# Designing a minibinder for a tautomerase-like protein

Our target is a 4-oxalocrotonate tautomerase-like domain-containing protein from Actinomycetes.

Target sequence: MPMIQLTLPEGVLDADTRASLRTTLAATLLRWEGAPDNAFFRSLAWCLIDEVDPSAFGSPEDDLPRFRVDVTVPQGALSDRRKAGLIEEVTRDVSAAAELGDADSLRVWVLIHEQPEGTWGAAGNVIRFEELRAVAAASKDKP

Starting binder: NDDESEATNLMKALLLYQQLVKEYPLGSSEAAVNKAKEKIKSLFAEAAKTNKGAALAIDVADALVDMYLEKIRKAKQ

Modelled complex:
Amino acid sequence: MPMIQLTLPEGVLDADTRASLRTTLAATLLRWEGAPDNAFFRSLAWCLIDEVDPSAFGSPEDDLPRFRVDVTVPQGALSDRRKAGLIEEVTRDVSAAAELGDADSLRVWVLIHEQPEGTWGAAGNVIRFEELRAVAAASKDKP
Amino acid sequence: NDDESEATNLMKALLLYQQLVKEYPLGSSEAAVNKAKEKIKSLFAEAAKTNKGAALAIDVADALVDMYLEKIRKAKQ
Repeated sequence: MPMIQLTLPEGVLDADTRASLRTTLAATLLRWEGAPDNAFFRSLAWCLIDEVDPSAFGSPEDDLPRFRVDVTVPQGALSDRRKAGLIEEVTRDVSAAAELGDADSLRVWVLIHEQPEGTWGAAGNVIRFEELRAVAAASKDKP
Repeated sequence: NDDESEATNLMKALLLYQQLVKEYPLGSSEAAVNKAKEKIKSLFAEAAKTNKGAALAIDVADALVDMYLEKIRKAKQ
């Protein structure tokens, strides 16, 4: 049940690339969480691509485009190793989509937000993270 | 509905489990909770004959309520 949001200036991504990246980022996040790749968990992994006016997002140093990624996951969903792996892969996914080279990587930031237990609502109910783990364990493919 | 998606069936199982937890606090009898578990599973039984999502919802409901039953047992120690 994760969320990922990419904020970037308008004009950097074409529509096909934006649609593909939206799917890729959500799938990447779901995989790093270790959730089963099934319809339930795919429907609960969201990506928003938020394109802003280029004049509203920048640095005092230059006018080069900046890329901010905000990841929201349940508290405890990612180990330190998984956080590092997620940051690396999301940076690669955004960089490939935006045609960025290694020299541009400092302009891609990935911020991970851990949501406290009891603060995640869906369908008008508080969803407990142990419930999601039980669903994951019970919904894995088995011979 | 036999056409309900896997995502919908599993969410329904989760919400029914949450109602069970509200109705049966930690002091409840295990027999009463087991009976409520079987009632939840029975709601998917006919659809499960032809719908993989409904069949999976039975397994999910079983796992969720068994997790809660363990909490009930632990609370009585």

Every structure and outcome here is a computer prediction, untested by experiment.

## Variant 1

Aspartate in place of Glu6, with phenylalanine in place of both Leu14 and Tyr17, is a predicted loss for binding against the parent, our best design so far. All three sit on the binder's first helix. Phe14 reaches further than leucine, touching the target's Phe40, Ile127, Leu132 and Val135, and Phe17 still rests on target Glu131. But the shorter Asp6 loses glutamate's packing and backbone hydrogen bond with target Ala39, which may contribute to the loss.

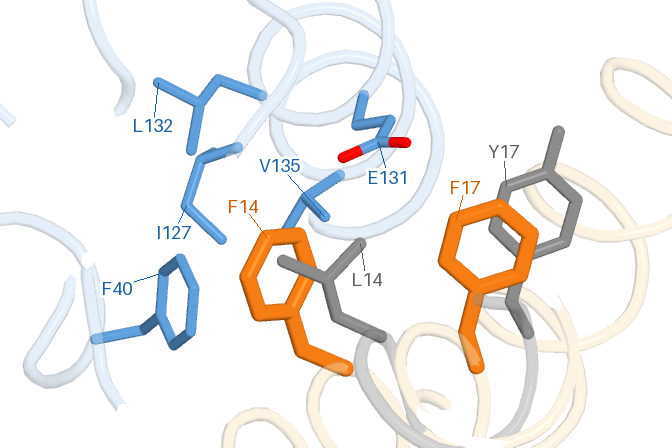
Phenylalanine in place of Leu14 and Tyr17 near target Phe40, Ile127 and Glu131, with old side chains gray, new ones orange and target residues blue. Only one of the repeated predictions is pictured each time, with dashes for its possible hydrogen bonds; the text follows the consensus of the predictions, so the two can differ.

## Variant 2

With asparagine in place of Gln18 and isoleucine in place of Val60, predicted binding is far weaker than the parent's. Gln18 hydrogen-bonds to the target's Glu131 and Val126 backbone; asparagine, one carbon shorter, only grazes them. On the third helix, Ile60 meets target Val135 just as valine does, so we suspect the lost reach at 18.

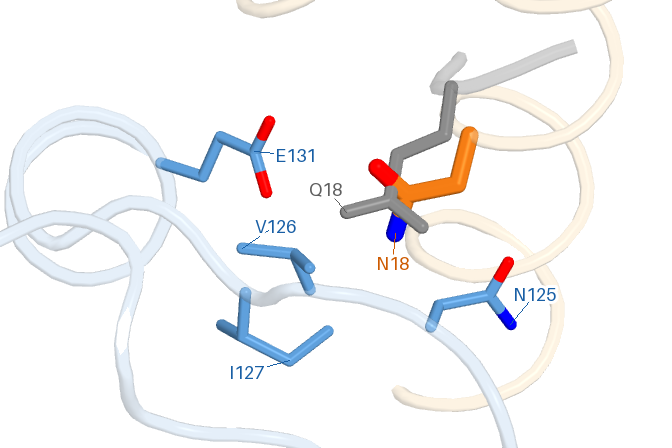
Asparagine in place of Gln18, beside target Val126 and Glu131.

## Variant 3

For proline in place of Glu6, histidine in place of Gln18 and tyrosine in place of Lys71, we'd expect weaker binding than the parent's. Proline lets go of target Ala39 and tends to disturb helices. His18 keeps the bond to target Glu131 but not to Val126. Tyr71 trades a salt bridge with target Glu130 for a hydrogen bond and packing. Any of these could be the cost.

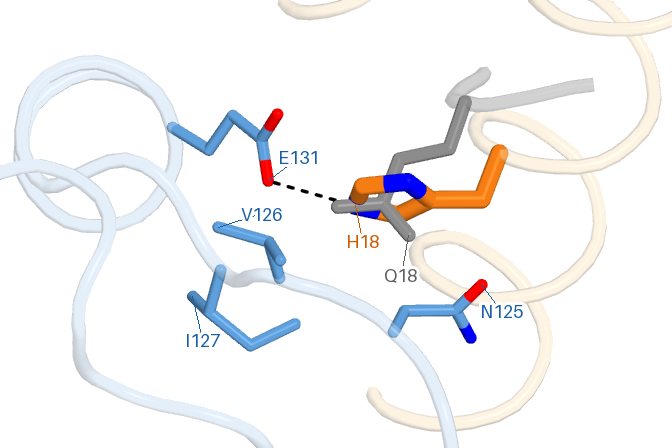
Histidine in place of Gln18, near target Asn125 and Glu131.

## Variant 4

Asparagine in place of Glu6, with histidine in place of Leu64, is a computed setback. Again, position 6 loses target Ala39. His64 still packs against target Glu131 and adds a hydrogen bond to its backbone, but a polar ring may be a poor replacement for leucine here.

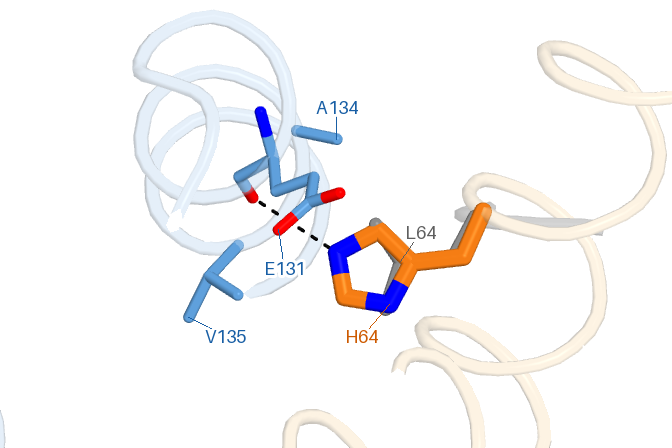
Histidine in place of Leu64, near target Glu131 and Val135.

## Variant 5

With leucine in place of Lys52 and isoleucine in place of Leu56, modelled binding is about the same as the parent's. Leu52 only brushes the target's Pro143, while Ile56 keeps Ser139 and adds Lys142. Extra hydrophobic contact with this end of the target seems to buy little.

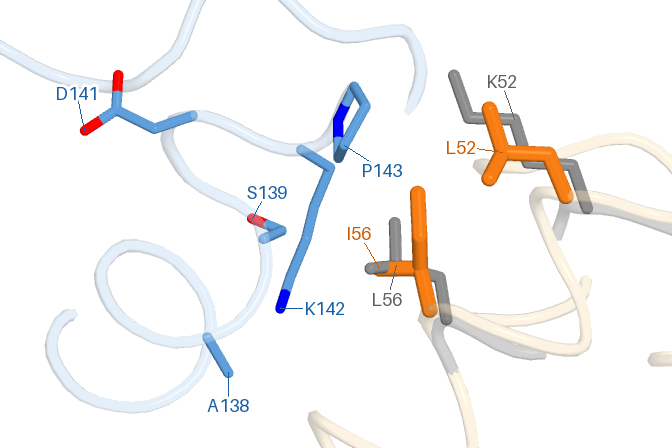
Leucine in place of Lys52 and isoleucine in place of Leu56, near target Ser139, Lys142 and Pro143.

## Variant 6

With tyrosine in place of both Leu10 and Gln18, and methionine in place of Asp59, we'd expect much weaker binding. Tyr10 adds a hydrogen bond to target Ser139, Tyr18 keeps one to target Glu131, and Met59 reaches the target's tail. Yet the binder's Met11 comes off Phe40, and its Leu14 off Glu131. Perhaps the bulky rings unseat their neighbours.

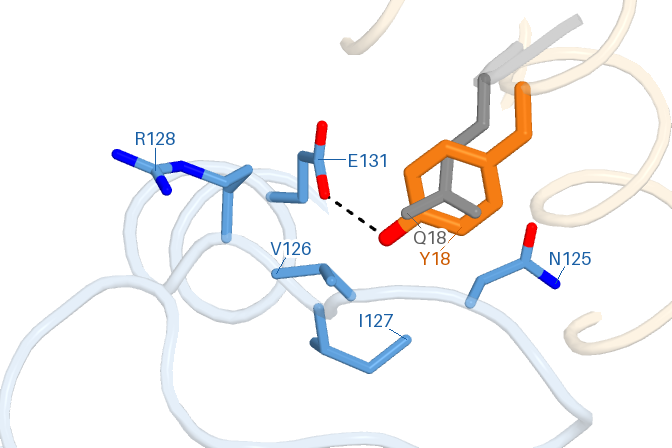
Tyrosine in place of Gln18, near target Asn125, Ile127 and Glu131.

## Variant 7

Methionine in place of Leu14, with glutamate in place of Asp59, lowers predicted binding. Position 14 shifts from target Glu131 to Ile127, while 59 still only skims target Ala138. The binder's Glu6 and Gln18 both lose their bonds to the target backbone, suggesting that the first helix sits less well.

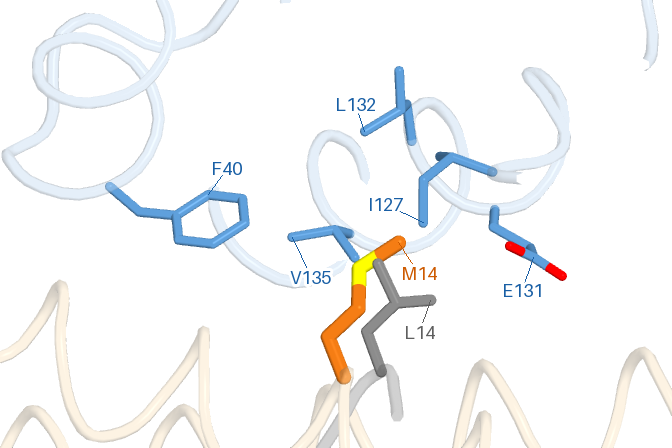
Methionine in place of Leu14, near target Ile127 and Glu131.

## Variant 8

With tyrosine in place of Glu6 and phenylalanine in place of Ala7, computed binding matches the parent's. Tyr6 packs on target Ala39 without the hydrogen bond. Phe7 lies against the target's Phe40, Ser43 and Leu44, where alanine made little contact. There is room at 7, then, and filling it may offset a cost at 6.

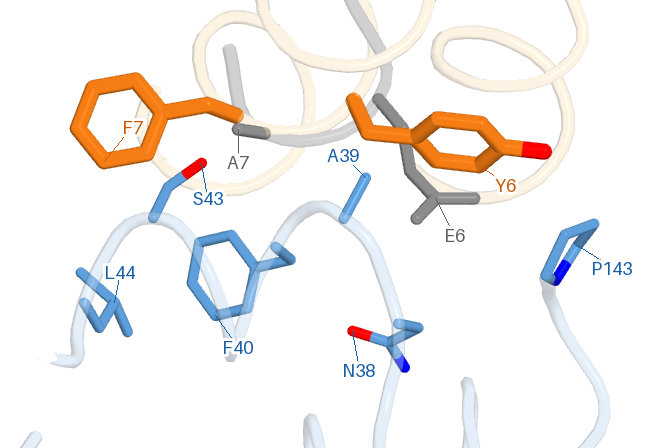
Tyrosine in place of Glu6 and phenylalanine in place of Ala7, near target Ala39, Phe40 and Ser43.

## Variant 9

For leucine in place of Ala7 and alanine in place of Met11, we'd expect binding far below the parent's. Leu7 covers the same patch as phenylalanine did, but Ala11 can hardly reach target Phe40, and the binder's Glu6 leaves Ala39. Losing methionine's hydrophobic cover on that aromatic ring is a plausible cause.

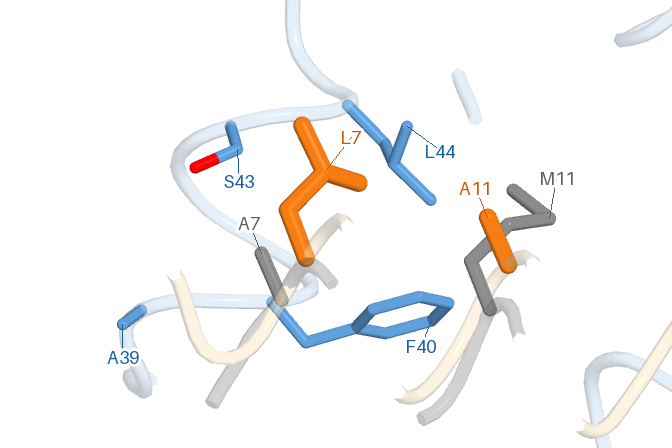
Leucine in place of Ala7 and alanine in place of Met11, near target Phe40 and Leu44.

## Variant 10

Glutamine in place of Glu6, with valine in place of Met11, is a predicted loss. Gln6 retains only a glancing contact with target Ala39. Val11 still meets target Phe40, but this short, branched residue is less at home in a helix. We can't separate the two effects.

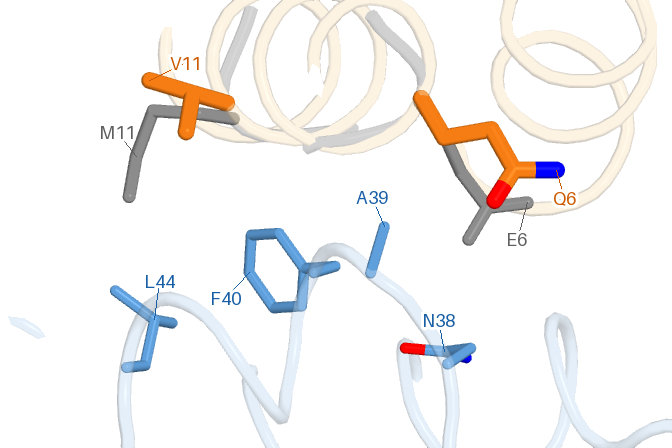
Glutamine in place of Glu6 and valine in place of Met11, near target Ala39 and Phe40.

## Variant 11

With isoleucine in place of Leu10 and leucine in place of Gln18, predicted binding is stronger than the parent's. Ile10 stays on target Phe40. Leu18 gives up glutamine's hydrogen bonds and packs against target Asn125, so those bonds are evidently dispensable. Elsewhere, the binder's Lys22 bonds to Asn125, Leu64 reaches Val135 and Met67 reaches Glu131. These contacts also appear in variant 7, so they don't explain the gain by themselves. This becomes our parent.

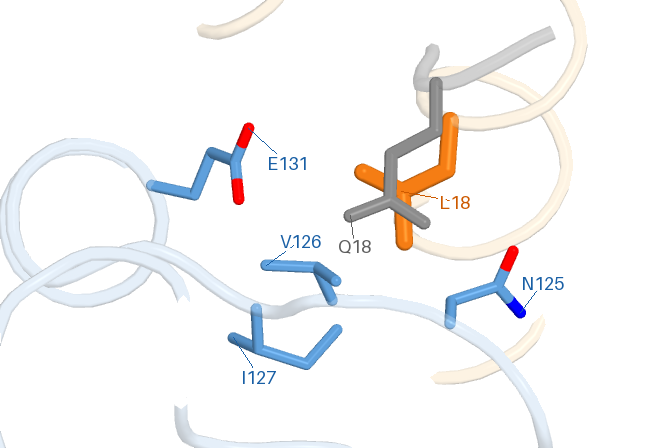
Leucine in place of Gln18, near target Asn125 and Glu131.

## Variant 12

For phenylalanine in place of Tyr17, tyrosine in place of Lys52 and valine in place of Ala63, we'd expect far weaker binding than the new parent's. No reliable bound arrangement emerges, so we have no new contacts to read. In the parent, Tyr17 rests on target Glu131, Lys52 on Pro143, and Ala63 lies close to Ala134 and Ala138. Valine might crowd that gap, but this is a guess.

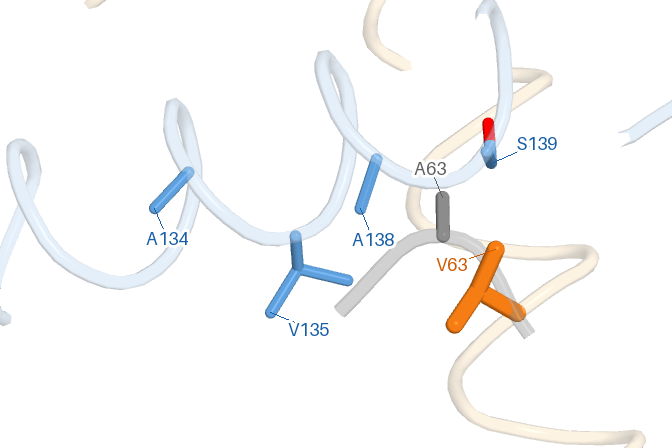
Valine in place of Ala63, near target Ala134 and Ala138.

## Variant 13

Glutamine in place of Leu56, with tyrosine in place of Leu64, is a large predicted loss. Again, the binder's placement is uncertain. The parent's Leu56 hardly engages the target, whereas Leu64 packs against its Glu131 and Val135. Recalling histidine at 64, we might infer that polar rings fit poorly there, though neither was tried alone.

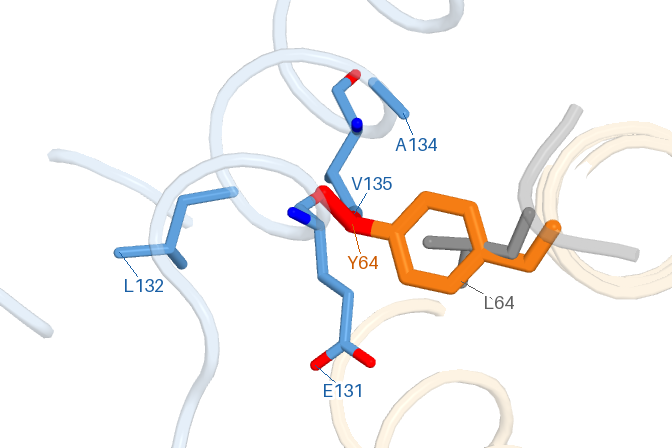
Tyrosine in place of Leu64, near target Glu131 and Val135.

## Variant 14

With arginine in place of Ala7 and lysine in place of Leu56, modelled binding beats the parent's. Alanine touched only target Ala39; arginine's long chain extends across Phe40 and Ser43 too. Lys56 turns a marginal contact into a salt bridge with target Asp141 and a hydrogen bond to the Ser139 backbone, both natural roles for a flexible, positive side chain. The binder's Glu6 also regains its bond to Ala39, lost in variant 11. We carry both substitutions forward.

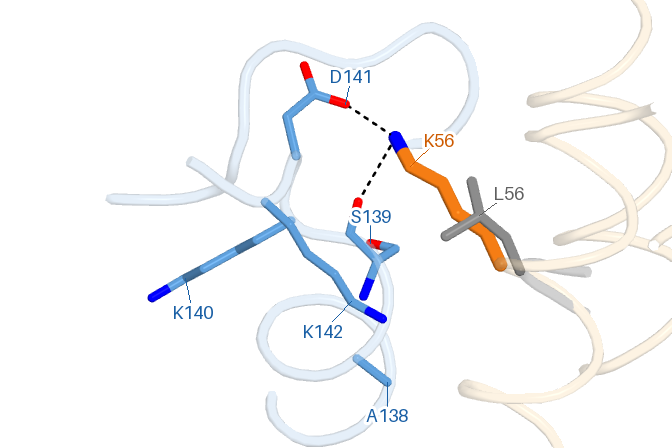
Lysine in place of Leu56, near target Ser139 and Asp141.

## Variant 15

For histidine in place of Leu18, aspartate in place of Asn51 and serine in place of Asp59, we'd expect stronger binding than the parent's. His18 keeps target Asn125, adds Ile127 and restores a hydrogen bond to Glu131, combining packing with polarity. Ser59 exchanges a salt bridge with target Lys142 for packing on Ala138. Position 51, in a loop, makes no lasting target contact either way. Histidine also appeared in variant 3, so its companions evidently matter. This is our next parent.

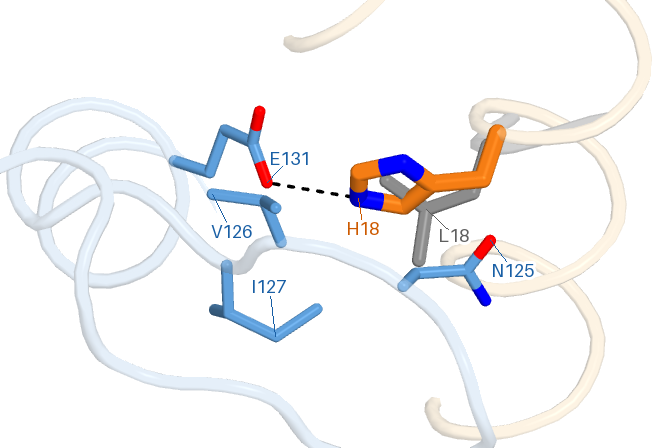
Histidine in place of Leu18, near target Asn125, Ile127 and Glu131.

## Variant 16

Tryptophan in place of Arg7, with glutamate in place of Lys56, sharply reduces predicted binding. Trp7 touches the same target residues as arginine, but the binder's Asp3 and Glu6 lose contacts with Ala39. Glu56 pairs with target Lys142, giving up the Asp141 salt bridge and the Ser139 backbone bond. Reversed charge at 56, bulk at 7, or both could be responsible.

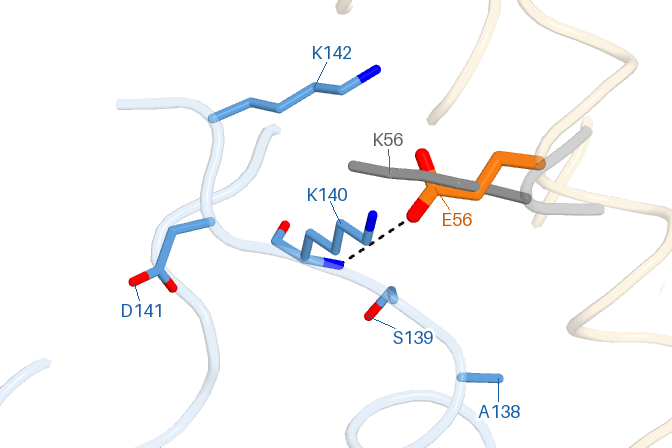
Glutamate in place of Lys56, near target Ser139, Asp141 and Lys142.

## What the predictions favor

Our best design is variant 15, with a confidently modelled interface and far stronger predicted binding than the start. It carries Arg7, Ile10, His18, Asp51, Lys56 and Ser59.

Final binder: NDDESERTNIMKALLLYHQLVKEYPLGSSEAAVNKAKEKIKSLFAEAAKTDKGAAKAISVADALVDMYLEKIRKAKQ

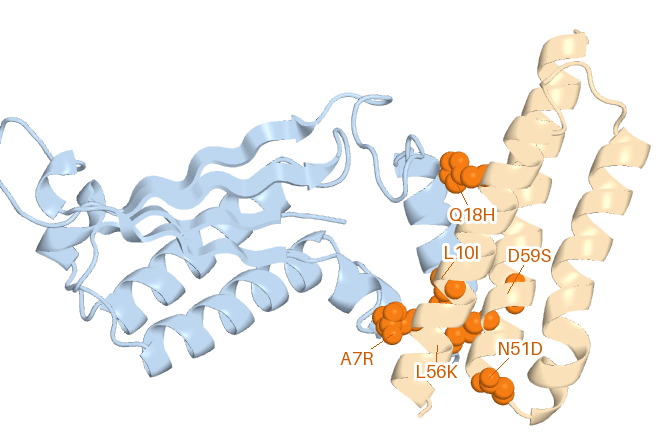
The final complex, with the target pale blue, the binder pale orange and side chains that differ from the start as orange spheres.

On the binder's first helix, the predictions favor hydrophobic Ile10 and Met11 against target Phe40, with a long arginine at 7 alongside. Asp3 pairs with target Arg42, and Glu6 bonds to the Ala39 backbone. Further along, Tyr17 rests on target Glu131, His18 both packs and hydrogen-bonds, and Lys22 bonds to Asn125.

On the third helix, they favor hydrophobic Val60, Leu64 and Met67 along the target's helix from Glu130 to Ala138, with a small serine at 59. Lysines flank this strip, 56 pairing with target Asp141 and 71 with Glu130.

They lean against shortening positions 6 or 11, asparagine or tyrosine at 18, polar rings at 64 and negative charge at 56. Since substitutions always came in groups, these remain inferences, and extra contacts alone do not reliably improve predicted binding.